The target is VacJ from Phaeodactylibacter: MDFYKINRTALVVKPKPALIEWANEVFPEQPLDYADMDQHDEADIFLLPDFEDVEDVLSHLKANVEDLLSVLLEGWSLDENDWPETLDWALFERFYDYHVETMVTDTIEED

We start from this antibody Fv, numbered sequentially along its heavy (H:) and light (L:) chains: VH: QVQLVQSGAEVKKPGSSVKVSCKASGYKSDYRPIHWVRQAPGQGLEWMGWIIPYNGETQYNEKFKGRVTITADKSTSTAYMELSSLRSEDTAVYYCARGYYAFAYWGQGTTVTVSS VL: DIQMTQSPSSLSASVGDRVTITCKASQNIGNNLAWYQQKPGKAPKSLISSARRLHSGVPSRFSGSGSGTDFTLTISSLQPEDFATYFCQQGFSNSLTFGQGTKVEIK

This is the structural model for those sequences.
């Protein structure tokens, strides 16, 4: 196995209970329990550009939050009519916890 | 609520170009790609490319690279697909579709007939 | 490109039958698979995304399963309105591809 360090920032995004509550409102016949979900890898990982500090990462995420939310919510419901009306930073923080990791290693030489 | 409405049918001669429009309404994000997909008579679906209306970024199926141009006009919420150097095998129904991973919303289709 | 292969190419079934359509990807696509229904002269209609998530308004007799390379669309009790062609589609790569389609005919 080979180990290739890459100059990227990994964004790890995990659901909060409010997201699951929303999903259960949209799909009441297939209800989910948040306690069960943390055990089953509902985290999403995004490879961002390399940034010099955490404030630059946060500014980048806030500037692109509508795009980020639209990708995330499409994974839960394909129908945009099901989505909250406003896709902003407040919604992102209500639905998701997140953290960033700067030590990223790829075990494949090429993508 | 999301609707994609396409321009009307076209009859074209070989060697000419066609430009099909797709007007979108009722959507919540300009960041969702608009795709173009065609279907020749009796055939399956063939992806041609996409555009992200917010920034104009495009991706094309290599099969059509050099002949297809996809554009968008944000002020009118309209995407366009132009196919040049038309041949008889380009006769198909052309659809626009919206989504990132999959297509929740499809236009009604535009029939393009290429005949001499 | 990721090739998507559907089986069978066509089938005939009676109202009330359980119908199964398979889709195989040429490489691992995780759960990034969608199913569409298309009736003659109409645009495709989304049924399922993410391998198993029903689109809003799709009857519960439709279900999807699978991950990786092997996926299945199941209609638990075929209805007259289910006469159509069904397509799978991968959303894993930036160059999207469709299966060749499966025509479902009612006996």
């Amino acid at each position: 196995m080979d180990f290739y360090k890459i100059n990227r920032t990994a964004l790890v995004v995990k659901p909060k209970p409010a997201l699951i509550e929303w999903a259960n409102e949209v799909f009441p016949e297939q209800p989910l329990d948040y306690a069960d979900m943390d055990q089953h890898d509902e985290a999403d990982i995004f490879l961002l550009p390399d940034f010099e500090d955490v404030e630059d990462v946060l500014s980048h995420l806030k500037a692109n939050v509508e795009d980020l939310l639209s990708v995330l919510l499409e994974g839960w419901s394909l129908d945009e009519n099901d989505w909250p009306e406003t896709l902003d930073w407040a919604l992102f923080e209500r639905f998701y916890d997140y953290h960033v990791e700067t030590m990223v290693t790829d075990t494949i030489e090429e993508d | 609520q999301v609707q994609l409405v396409q321009s009307g049918a076209e009859v074209k001669k070989p060697g000419s170009s066609v430009k099909v429009s797709c007007k979108a309404s009722g959507y919540k994000s300009d960041y969702r790609p608009i795709h173009w997909v065609r279907q020749a008579p009796g055939q399956g679906l063939e992806w041609m490319g996409w555009i992200i209306p917010y920034n104009g970024e495009t991706q094309y199926n290599e099969k059509f690279k050099g002949r297809v141009t996809i554009t968008a006009d944000k002020s009118t919420s309209t995407a366009y697909m132009e196919l040049s150097s038309l041949r008889s095998e380009d006769t198909a129904v052309y659809y626009c579709a919206r989504g990132y991973y999959a297509f929740a919303y499809w236009g009604q289709g535009t029939t393009v007939t290429v005949s001499s | 490109d990721i090739q998507m292969t559907q089986s069978p190419s066509s089938l005939s079934a009676s109202v009330g039958d359980r119908v199964t359509i398979t889709c195989k990807a040429s490489q691992n696509i995780g759960n990034n698979l969608a199913w569409y229904q298309q009736k003659p002269g109409k645009a495709p209609k989304s049924l399922i995304s993410s391998a198993r998530r029903l689109h809003s308004g799709v009857p519960s007799r439709f279900s999807g399963s699978g991950s990786g390379t092997d996926f299945t669309l199941t209609i638990s009790s075929l209805q007259p309105e289910d006469f159509a062609t069904y397509f799978c589609q991968q959303g894993f790569s930036n160059s999207l591809t469709f299966g060749q389609g499966t025509k479902v005919e009612i006996k």

Every structure and outcome here is a computational prediction, and none comes from an assay.

## Trial 1

We begin with Y to K at position H:105, and the variant is predicted to bind far less tightly than the starting design. In CDR-H3, the tyrosine hydrogen-bonds to target D79 and the backbone of E80, and rests against E80. Lysine leaves no reliable pose, so positive charge alone seems a poor substitute, even beside acidic residues.

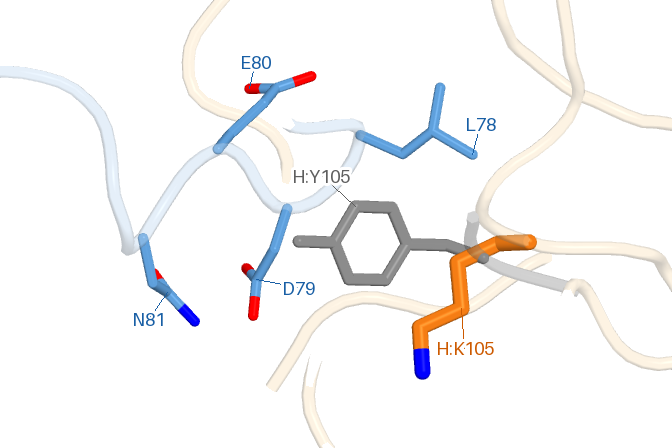
Y to K at H:105 near target D79 and E80, with the old side chain gray, the new one orange and target residues blue. In every panel, a dashed line is a polar contact in that particular model; the text follows the consensus of the predictions, so the two can differ.

## Trial 2

Next, we combine Y to K at H:31, R to L at H:32, Y to F at H:101 and L to Y at L:54. The set is predicted to be detrimental to binding. Originally, H:Y31 lies against target E66 and D67, H:R32 bonds to S70 and E74, H:Y101 contacts V71 and E74, and L:L54 grazes F27. The variant's placement is uncertain, and we cannot single out a cause.

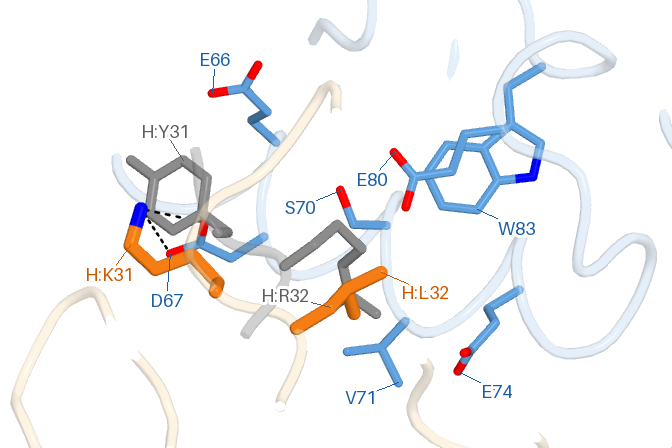
R to L at H:32 and Y to K at H:31, with target E66, D67, S70 and E74.

## Trial 3

Following R to Y at position L:53, the complex shows impaired predicted binding. This CDR-L2 arginine hydrogen-bonds to the backbone of target G75 and leans on W76. Tyrosine gives no dependable pose; perhaps its rigid ring cannot make both contacts.

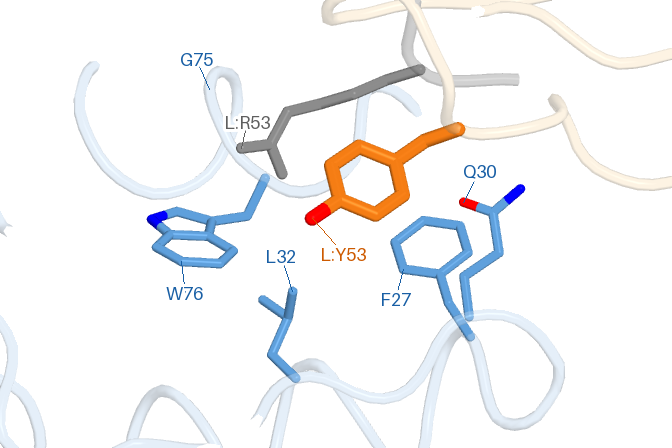
R to Y at L:53, with target G75 and W76.

## Trial 4

A to P at position H:104 appears, in the model, to impair binding severely. The alanine sits against target L78, a simple hydrophobic contact. Proline restricts the backbone and removes its amide hydrogen, which may distort CDR-H3, though there is no trustworthy pose to check.

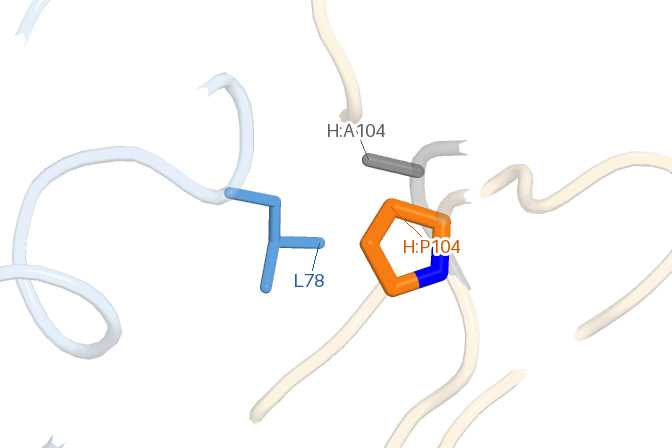
A to P at H:104, with target L78.

## Trial 5

After R to K at position H:32, predicted affinity is reduced. The CDR-H1 arginine hydrogen-bonds to target S70 and forms a salt bridge with E74. Lysine keeps the charge yet finds no convincing pose, suggesting that shape matters here.

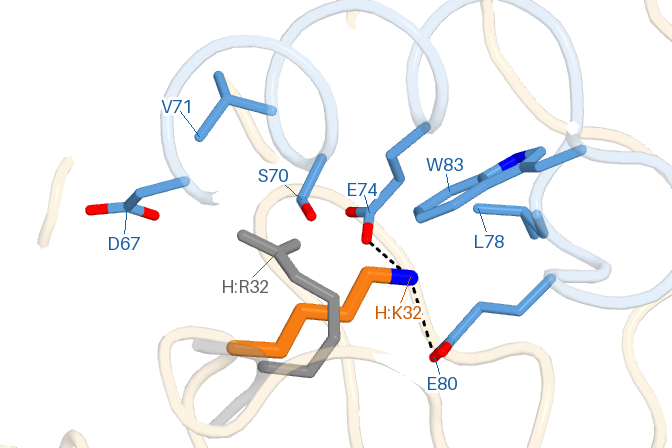
R to K at H:32, with target S70, E74 and E80.

## Trial 6

Now take Y to K at H:31 with Y to L at H:100, a pair that seems to hurt modelled binding. H:Y31 rests on target E66 and D67, while H:Y100 reaches E74 through a backbone hydrogen bond that leucine could in principle keep. Without a clear pose, the contacts do not explain the loss.

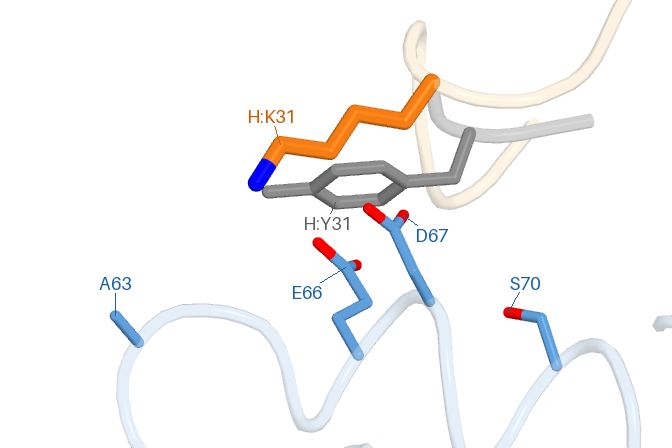
Y to K at H:31, with target E66, D67 and S70.

## Trial 7

This variant carries S to N at H:29, Y to S at H:31, G to Q at H:99 and Y to D at H:105. It is predicted to bind far less tightly than the running best, and has no reliable placement. H:S29 and H:Y31 had contacted target E66, and H:G99 had brushed E74. Aspartate at H:105 would replace a hydrogen-bonding ring with negative charge beside D79 and E80, a plausible liability that this trial does not isolate.

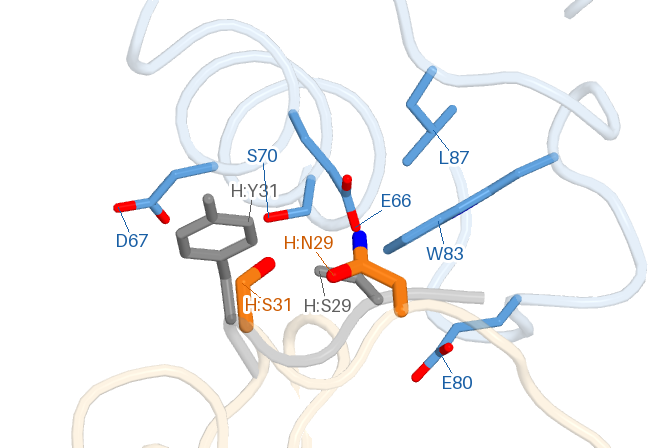
S to N at H:29 and Y to S at H:31, laid onto the earlier design's pose near target E66, D67 and S70.

## Trial 8

Applied together, Y to K at H:54 and Y to W at H:100 are predicted to benefit binding. In CDR-H2, H:Y54 had no steady contact, whereas lysine forms a salt bridge with target D67. H:W100 keeps the backbone bond to E74, hydrogen-bonds to S70 and lies across V71 and E74, as suits a broad ring with its own donor.

Nearby, H:R32 gains contacts with L78 and E80, while H:Y31 stops resting on E66 and H:Y101 on E74. Either mutation could account for the gain, and we carry both forward.

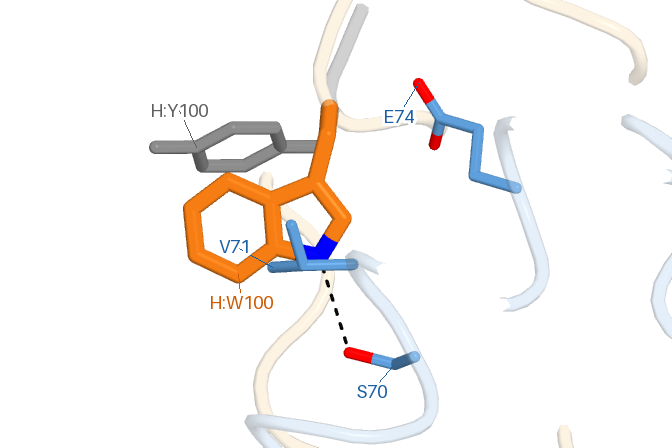
Y to W at H:100, with target S70, V71 and E74.

## Trial 9

Following Y to R at H:27 and S to R at L:49, modelled binding is greatly impaired. The original residues only skim target E80 and L78, respectively. The variant has no dependable pose; a long, charged side chain may crowd the L78 site, but either arginine could be responsible.

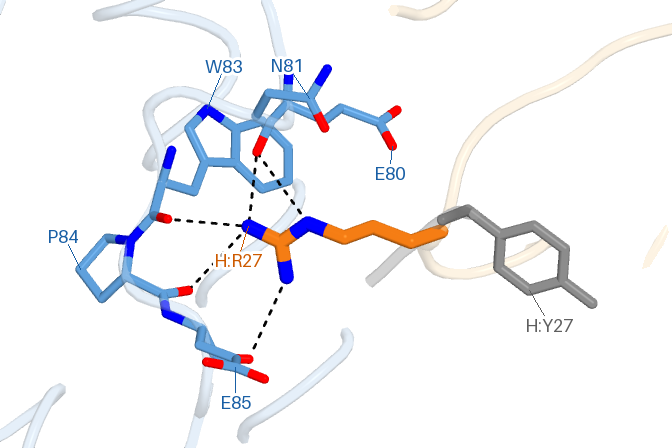
Y to R at H:27, with target E80, N81 and W83.

## Trial 10

S to L at position H:29 appears to weaken predicted binding sharply. In the running best, this serine lightly touches target E66, D67, S70 and E80. Leucine yields no convincing pose, perhaps because a larger, nonpolar group fits poorly in such polar surroundings.

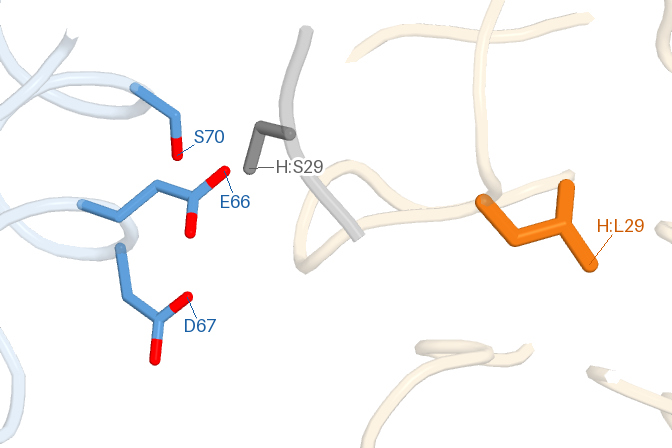
S to L at H:29, laid onto the earlier design's pose near target E66, D67 and S70.

## Trial 11

Here we make K to R at H:28, A to E at H:104, Y to G at H:105 and R to K at L:53. Predicted affinity is greatly reduced, and the pose becomes uncertain. These positions had held target E80 and W83, L78, D79, and W76, respectively. Putting a charge against L78 and deleting the tyrosine ring both look costly, but we cannot apportion the loss.

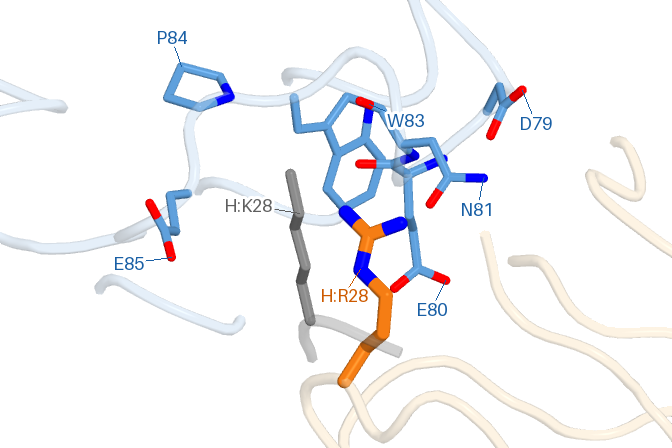
K to R at H:28, laid onto the earlier design's pose near target E80, W83 and E85.

## Trial 12

Y to S at position H:31 seems to help computed binding. The tyrosine merely rested against target D67; serine keeps that contact and adds a hydrogen bond, its short side chain apparently placing the hydroxyl well. H:S29 regains its bond to E66 and H:K54 adds a salt bridge there, although H:D30 comes close to that like charge. We keep this mutation, which in trial 7 was mixed with three others.

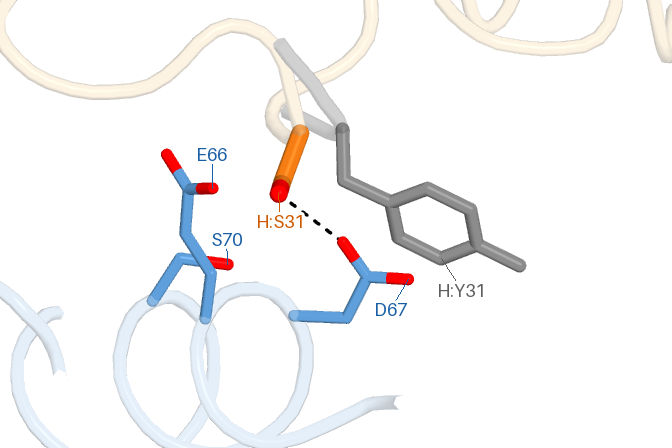
Y to S at H:31, with target E66, D67 and S70.

## Trial 13

With Y to F at position H:105, the complex is predicted to bind far less tightly than the running best. Removing the hydroxyl costs the hydrogen bonds to target D79 and the E80 backbone, and the ring only grazes E80. H:K28 also loses its salt bridge to E85, and H:S29 its hold on E66. Together with trial 1, this suggests the site needs a hydroxyl held where tyrosine holds it.

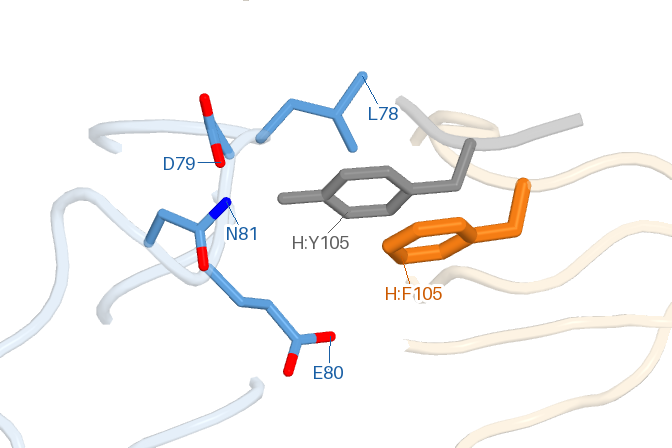
Y to F at H:105, with target D79, E80 and N81.

## Trial 14

Applied to this binder, H to Q at position L:55 is predicted to be beneficial. The CDR-L2 histidine lay against target D79. Glutamine instead rests on L78 and hydrogen-bonds to its backbone, which a flexible amide probably reaches more easily. L:S49 also settles against L78, while H:K54 gives up its salt bridge to E66. The glutamine stays.

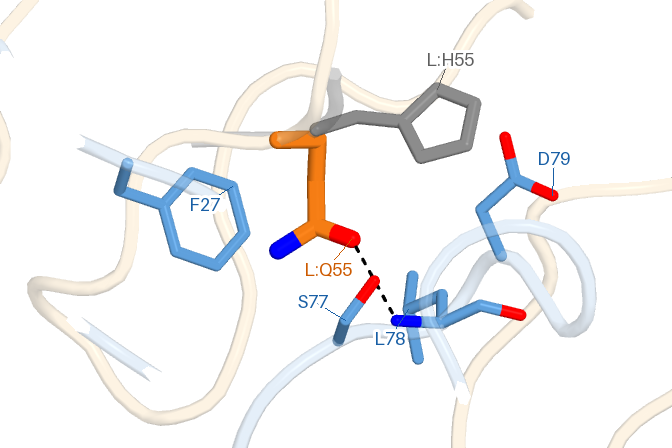
H to Q at L:55, with target S77, L78 and D79.

## Trial 15

Following S to K at H:29, G to R at H:99, A to N at H:104 and Y to F at H:105, predicted binding is severely impaired. These positions had met target E66, E74, L78 and D79, respectively, and no clear pose remains. The phenylalanine was costly alone and may suffice to explain this, so we learn little about the others.

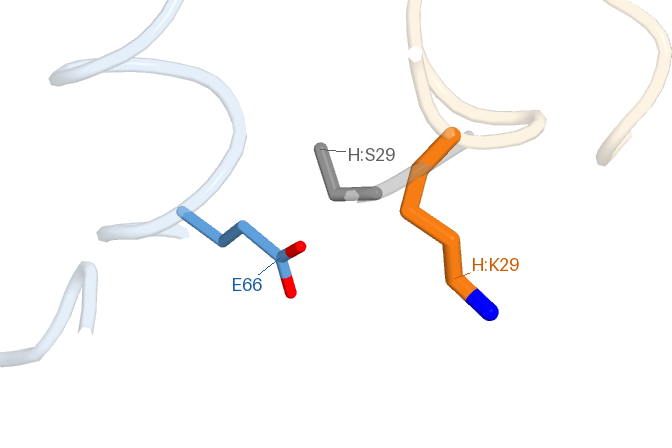
S to K at H:29, laid onto the earlier design's pose near target E66.

## Trial 16

Y to F at H:101 with A to G at H:102 appears to impair modelled binding. H:F101 keeps the backbone bond to target E74 and gains contact with V71 and E74, but glycine lacks the methyl group that rested on L78. Elsewhere, H:S29 loses its bond to E66, and H:D30 approaches the like-charged D67. The missing methyl is a reasonable suspect, though it is not tested alone.

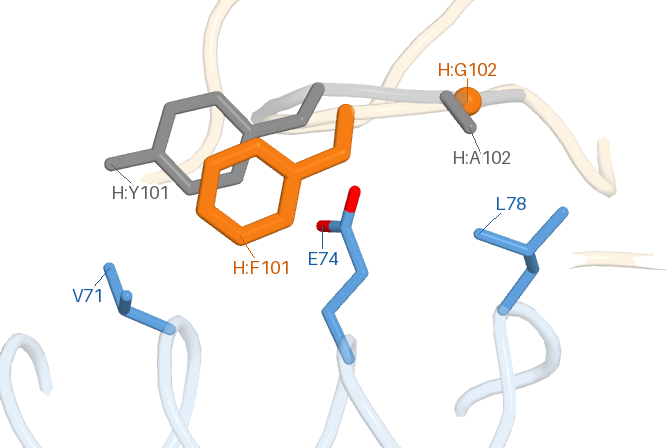
Y to F at H:101 and A to G at H:102, with target V71, E74 and L78.

## Trial 17

Consider S to T at H:29, R to L at H:32, Y to F at H:101 and N to F at L:94. Predicted affinity is improved, and all four are kept. Threonine preserves the hydroxyl bond to target E66. H:L32 gives up arginine's salt bridges to E74 and E80 and its bond to the L78 backbone, but keeps the contact with W83. H:F101 retains the backbone bond to E74, and neither residue at L:94 makes steady contact. H:Y105 trades its bond to the E80 backbone for one to N81.

These contacts do not readily explain the gain. The mutations at H:32 and H:101 also appeared in trial 2, so their company evidently matters.

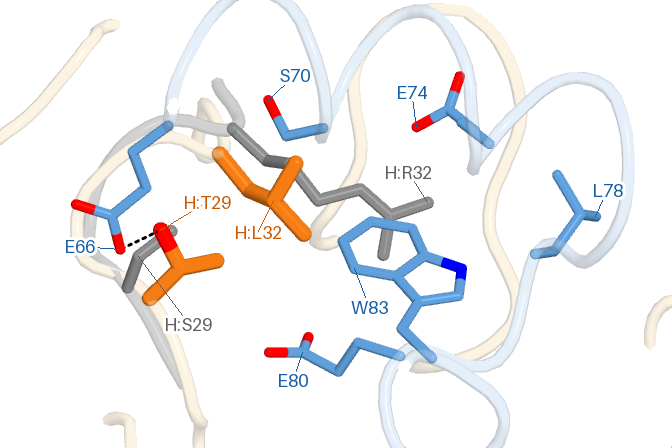
R to L at H:32 and S to T at H:29, with target E66, E74, E80 and W83.

## What the target wants

The overall best comes from trial 17, with a confidently modelled interface and far better predicted binding than the start: VH: QVQLVQSGAEVKKPGSSVKVSCKASGYKTDSLPIHWVRQAPGQGLEWMGWIIPKNGETQYNEKFKGRVTITADKSTSTAYMELSSLRSEDTAVYYCARGWFAFAYWGQGTTVTVSS VL: DIQMTQSPSSLSASVGDRVTITCKASQNIGNNLAWYQQKPGKAPKSLISSARRLQSGVPSRFSGSGSGTDFTLTISSLQPEDFATYFCQQGFSFSLTFGQGTKVEIK

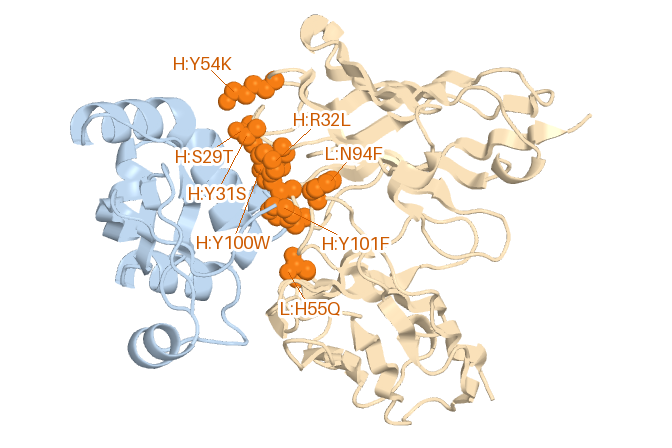
The final complex, with the target pale blue, the binder pale orange and side chains that differ from the start as orange spheres.

Along the target's helix from E66 to E74, the predictions favor small hydroxyl side chains at H:29 and H:31, and the pairing of H:K54 at D67 with H:W100 across S70, V71 and E74. Around target L78, they favor keeping the compact H:A102, H:A104 and L:S49, with glutamine at L:55 bonding to the backbone.

At target D79 to N81, the clearest preference is for tyrosine at H:105, hydroxyl included. L:R53 is worth keeping against G75 and W76. H:K28 and H:R98 supply salt bridges to E85 and E80, though neither was tested alone, and H:32 can do without a charge in the final combination.

The predictions argue against leucine at H:29, lysine at H:32, proline at H:104 and tyrosine at L:53. They also discourage adding positive charge simply because the target is acidic: a new lysine is retained only at H:54, where it finds a specific partner.